The target was a bacterial Cupin 2 conserved barrel domain protein.

Target sequence: MQSFGKVWLFTVAESSWKSPSGTLVAKLGPLTTQTGVKYEAVYMQSIFSPGMTAPLHTHSGMEAFYTLTGDTCLETSEGVTKARGPGNAVLVQGGLPMLLMATGKEKRRGVVLILHDVAKPPTTLNPEWKPKGLCVP

Starting minibinder sequence: MKYTRNVEIDLEKKTFKVDTIFEPDEPGAGKQTVDFTEVDKDEFPSVVLDFLEALIESSASEEQKEELKKVLEEVKEALK

A model of the two together, with the target as the first chain:
């Protein structure tokens, strides 16, 4: 994937696999997966203006993101994680409802991998979940 | 573990897309990771070759290995 003036390679592999070249910026895992489920990886870039949120959602597999610029606050049912670019990577295991908010004064730019059950959409909206308000603009 | 890696490469646009499909064969093993690798555009041809070779070595399926070897030879020929 080519984004933000760089080429990005995302590799889902056994944890012992080693990237042969390029600059490894994050290794996230271990992944939680289900036997008998076929998973597919989807890649994207995201740009959020300060104060913007994604719709409340879940993934049937996982979401991993690497922040290039700006500040991100992620709230899940398990707590809160803050990430500031460059150099921060986050893994959200499948099934966790999540709120992703751009915080601070800069646009948040990131590269994202979503792993999902091929029989399901990459992203499932979950508006019924109510965050505890741990992320603030 | 079976990985299917569908590869699309455009040497002129410097794009390298690897779509990965996999089927876990053990519940909750937690043995997989995701690597995020940053590549400079000037290094693109050599990184493509290195990644194809590494994917061939790590492939669980002989069928997948043979498909990736054909792609590797096509890329080597295009770079001559």
């Amino acid at each position: 994937m080519q984004s933000f003036g760089k080429v990005w390679l995302f590799t889902v592999a056994e944890s012992s696999w080693k990237s042969p070249s390029g600059t490894l910026v994050a290794k996230l895992g271990p992944l939680t997966t289900q036997t008998g489920v076929k998973y597919e990886a989807v890649y994207m870039q995201s740009i959020f203006s300060p104060g913007m949120t994604a719709p409340l959602h879940t993934h049937s597999g996982m979401e991993a993101f690497y922040t290039l610029t700006g500040d991100t606050c992620l709230e899940t049912s398990e707590g809160v994680t803050k990430a500031r670019g460059p150099g921060n990577a986050v893994l959200v295991q499948g099934g966790l409802p999540m709120l992703l908010m751009a915080t601070g004064k800069e646009k948040r730019r990131g590269v994202v991998l979503i792993l999902h059950d091929v029989a399901k959409p990459p992203t499932t909206l979950n508006p019924e979940w109510k965050p505890k308000g741990l992320c603030v603009p | 573990m079976k990985y299917t890696r569908n590869v699309e490469i455009d040497l002129e646009k410097k794009t390298f897309k690897v779509d990965t499909i996999f089927e876990p064969d053990e519940p909750g093993a937690g043995k997989q990771t995701v690597d995020f690798t940053e590549v400079d555009k000037d290094e693109f041809p050599s990184v493509v070759l290195d990644f194809l070779e590494a994917l061939i070595e790590s492939s669980a399926s002989e069928e997948q290995k043979e498909e990736l070897k054909k792609v590797l030879e096509e890329v080597k020929e295009a770079l001559k």

All structures and binding effects here were computed rather than measured, and would need confirming by experiment.

T33S with T37V produced tighter predicted binding. On the binder's third strand, S33 hydrogen-bonded to target S15 instead of K27, and V37 added target L24 to the existing G22 contact. Replacing a hydroxyl with a methyl at position 37 plausibly suited that leucine, though neither swap could be credited alone. This variant became the parent.

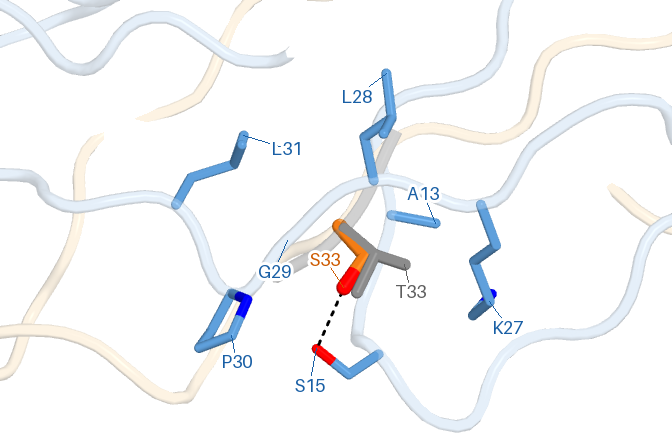
T33S with target A13, S15 and K27, showing the old side chain in gray, the new one in orange and target residues in blue. The close-ups each come from a single predicted structure, whose polar contacts are dashed; the text counts only contacts that most of the models share.

In the D35E and V37F variant, modelled binding was weaker than in the parent. On the third strand, E35 kept the salt bridge to target K27 but lost the hydrogen bonds to target S19. Binder F37 now lay against that serine, so its ring may have crowded out the acid.

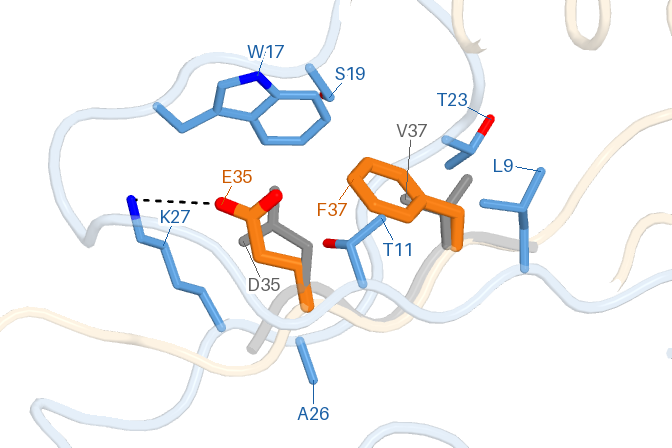
V37F and D35E with target L9, S19, T23 and K27.

Y3L and Q32L together decreased the binder's predicted affinity. Loop residue Y3 had rested against target A13 and hydrogen-bonded to target E14, whereas leucine made no lasting contact. Third-strand L32 reached the same glutamate, but its nonpolar side chain could not replace those bonds.

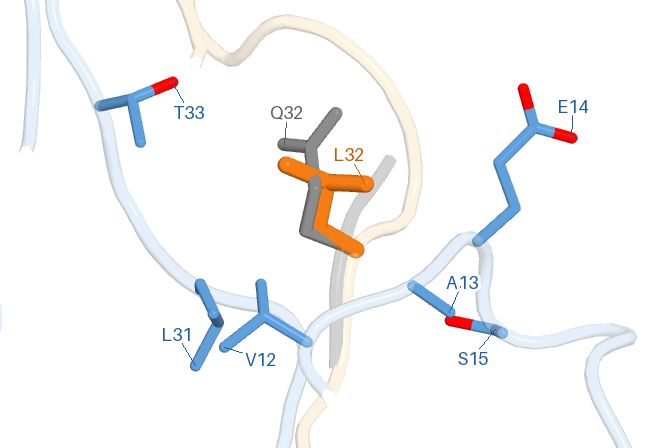
Q32L with target A13, E14 and L31.

When the binder took on F22V and E23M, the computed result was a loss of binding. Second-strand F22 had nestled among target V12, T33, Y39 and L115, pairing with the Y39 backbone. Valine lost all of this and was probably too small for the site. In the adjoining loop, M23 only grazed target V37, where E23 had also met target G36 and K38.

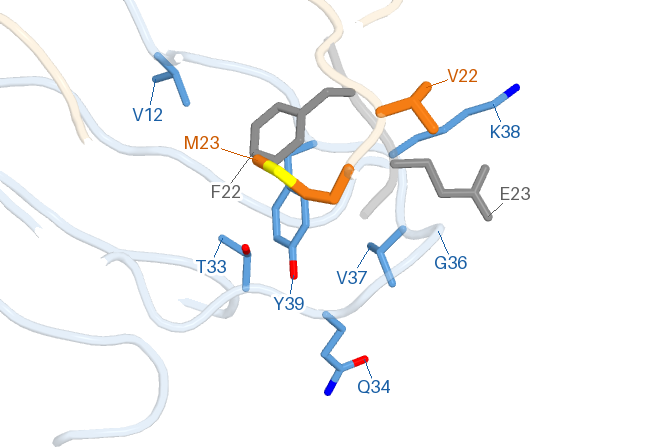
F22V and E23M with target V12, V37, K38 and Y39.

The prediction placed G28S with V34P level with the parent, which was retained. Binder loop position 28 had little contact to lose. Third-strand P34 kept the backbone bond to target L28 and traded target V12 for L31 and M62, suggesting that this hydrophobic patch tolerated another compact, nonpolar residue.

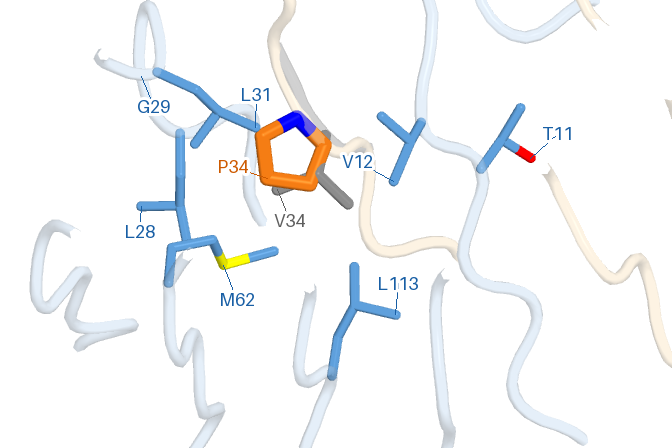
V34P with target L28, L31, M62 and L113.

F22H with K41R was predicted to be unfavorable for binding. Binder H22 preserved the backbone pairing with target Y39 but lost phenylalanine's packing, so a smaller, more polar ring seemed a poor substitute. In the binder's first helix, R41 made fuller contact with target G5 than lysine had.

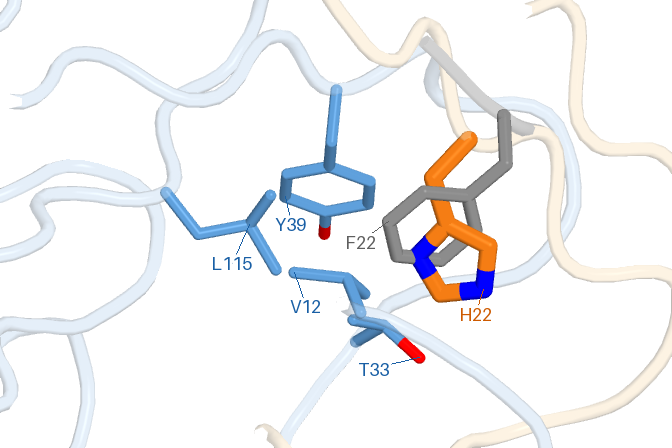
F22H with target V12, T33, Y39 and L115.

Q32L with S33V produced weaker modelled binding. Binder L32 again added contact with target E14, while binder Y3 lost its bond to that side chain. V33 stayed beside target S15 and K27 but had no hydroxyl to bond to the serine. Nonpolar groups probably suited this polar patch less well.

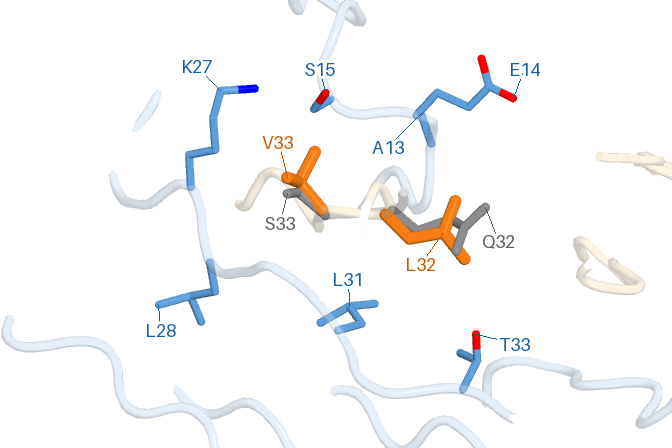
S33V and Q32L with target E14, S15, K27 and L31.

In the V37Q and D40Y variant, the predicted hold on the target was weaker than the parent's. Binder Q37 hydrogen-bonded to target S19 and the S21 backbone, while binder D35 lost its bonds to S19, suggesting competition for the same partner. Binder loop position 40 made no persistent contact before or after.

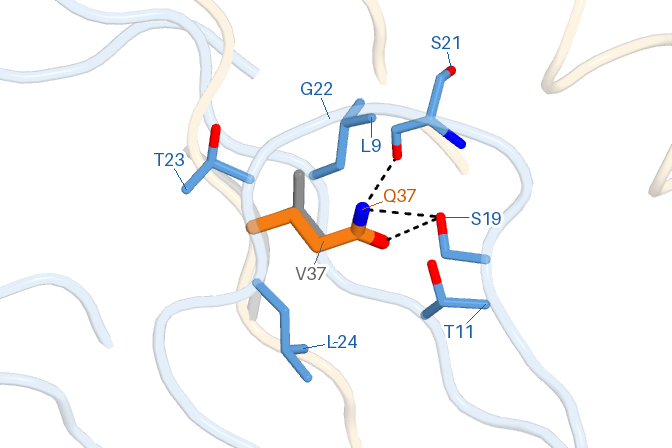
V37Q with target S19, S21, T23 and L24.

P24T and F36Y left the binder's computed affinity about the same and were not carried forward. Loop residue T24 bonded to the target backbone at Q34, G36 and V37. Third-strand Y36 gained a hydrogen bond to the target A64 backbone but lost contact with target L28, F65, V111 and L113. New polar bonds may have offset the lost packing.

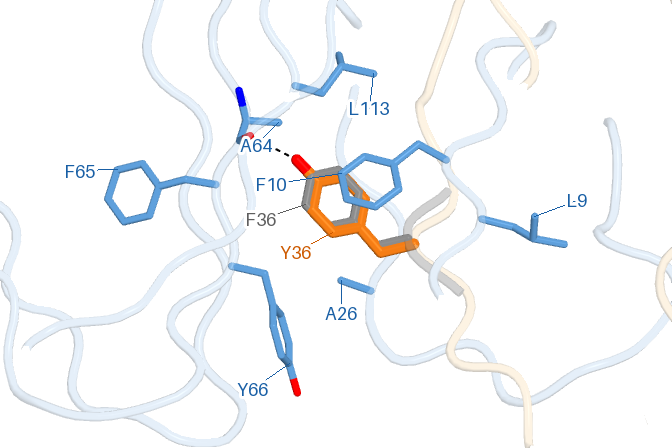
F36Y with target F10, A64, Y66 and L113.

When the binder took on S33T and D35L, the predicted result was a loss of binding. Binder T33 regained contact with target L28 but gave up the hydrogen bond to target S15. L35 lay against target W17 and L24, without the K27 salt bridge or S19 bonds. Nonpolar contact apparently did not repay these polar losses.

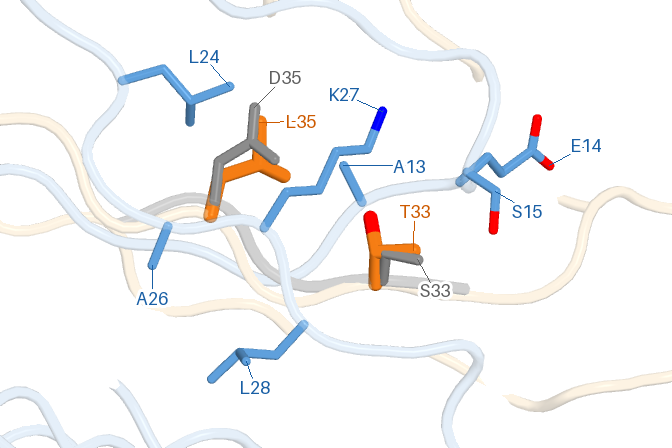
D35L and S33T with target S15, L24, K27 and L28.

Modelling placed E23S with V34K below the parent. Binder S23 only brushed the target loop that glutamate had leaned against. K34 bonded to the backbone of target M62 and L113, but brought a charge among hydrophobic side chains, where shedding its water was probably costly.

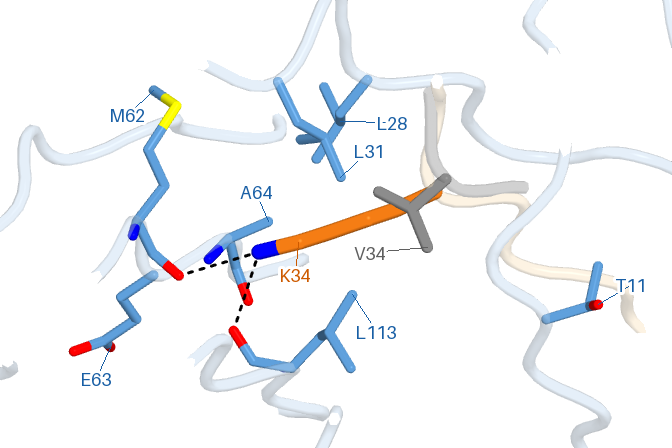
V34K with target L31, M62, A64 and L113.

D50L with F51I was computed to be unfavorable for binding. In the binder's first helix, L50 lost the hydrogen bond to target S21, and I51 kept target L9 and P20 but no longer reached W17, S19 or S21. Binder D35 also lost its S19 bonds, suggesting a looser fit along this target loop.

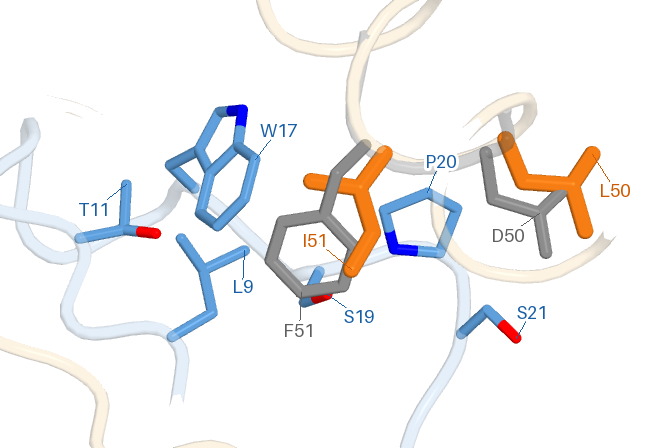
F51I and D50L with target L9, W17, P20 and S21.

V18Q with D35E produced tighter predicted binding. On the second strand, V18 had only grazed target F10, whereas Q18 hydrogen-bonded to its backbone and used its own backbone to bond to target Y43. E35 kept the bonds to target S19 and the K27 salt bridge, and added packing against that lysine. Glutamate had lost those S19 bonds when paired with V37F, so its fit seemed to depend on its neighbors. Both swaps entered the new parent, with their separate contributions unresolved.

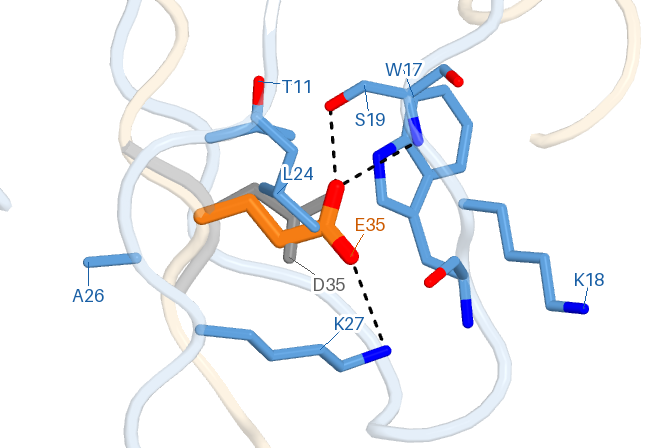
D35E with target S19, L24 and K27.

In the Y3F and V34I variant, modelled binding was weaker than in the new parent. Lacking the hydroxyl, binder F3 still touched target E14 but no longer hydrogen-bonded to it. Binder I34 exchanged target V12 and M62 for L31. Either change could have been responsible.

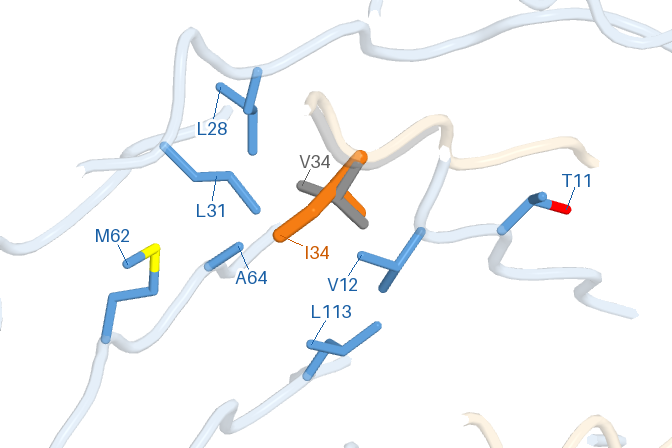
V34I with target V12, L31, M62 and L113.

F16L and V34I together decreased the binder's predicted affinity. Second-strand L16 retained phenylalanine's contacts with target M1 and L9, which offered no explanation. I34 again lost packing against target V12, L28 and M62, hinting that the extra carbon fitted poorly.

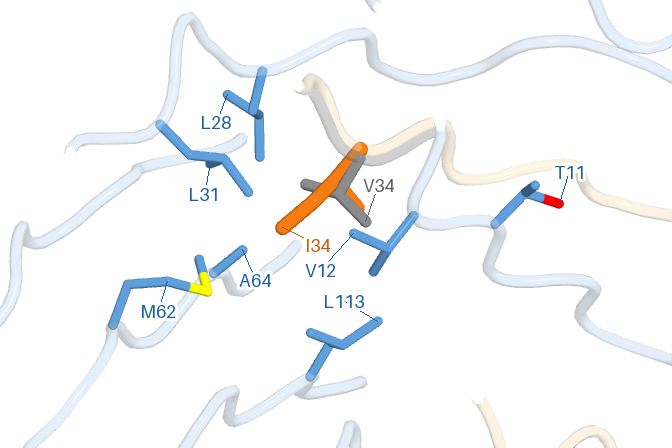
V34I with target V12, L28 and M62.

When the binder took on V34I and F51Y, the computed result was a loss of binding. Helix residue Y51 gained contact with target W17 and a hydrogen bond to target S19, while binder I34 shifted its contacts as before. Isoleucine was the common suspect in these variants, although it was never tried alone.

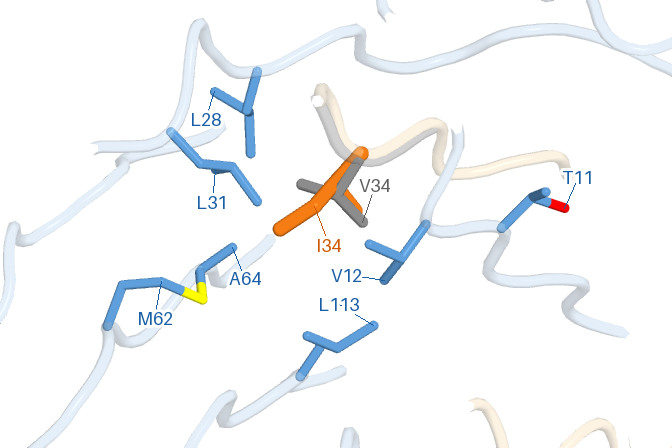
V34I with target L28, L31 and L113.

The best design overall carried V18Q, T33S, D35E and T37V, and was predicted to bind far better than the starting minibinder.

Final sequence: MKYTRNVEIDLEKKTFKQDTIFEPDEPGAGKQSVEFVEVDKDEFPSVVLDFLEALIESSASEEQKEELKKVLEEVKEALK

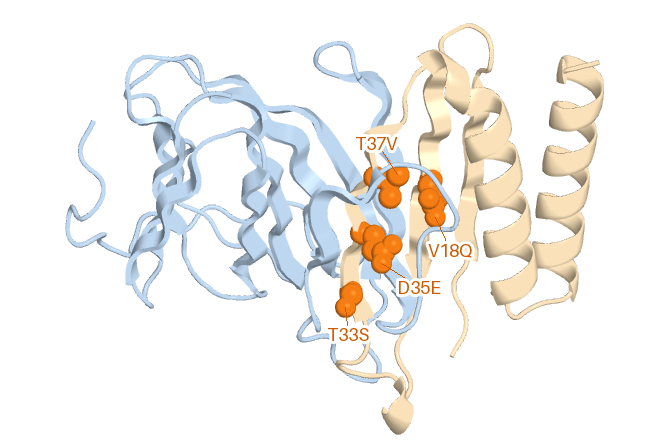
The final complex, with the target in pale blue, the binder in pale orange and the side chains changed by V18Q, T33S, D35E and T37V as orange spheres.

The predictions favored a binder that paired backbone to backbone with this target, mainly through binder residues 32 to 39 and also through the second strand. Large aromatics filled the hydrophobic sites: binder F22 against target V12, Y39 and L115, and binder F36 among target F10, Y66 and L113, where tyrosine appeared tolerable. Compact nonpolar residues suited binder positions 34 and 37, with valine at both and proline an apparent alternative at 34.

The favored polar contacts joined binder Y3 to target E14, binder Q18 to the target F10 backbone, binder S33 to target S15, and an acid at binder position 35 to target S19 and K27. From the helix, binder D50 and F51 covered the target loop around P20.

Because swaps came in pairs, each preference remained an inference. The predictions argued against smaller residues at binder position 22, lysine or isoleucine at 34, long or bulky side chains at 37, and nonpolar replacements at 3, 32, 33, 35 and 50.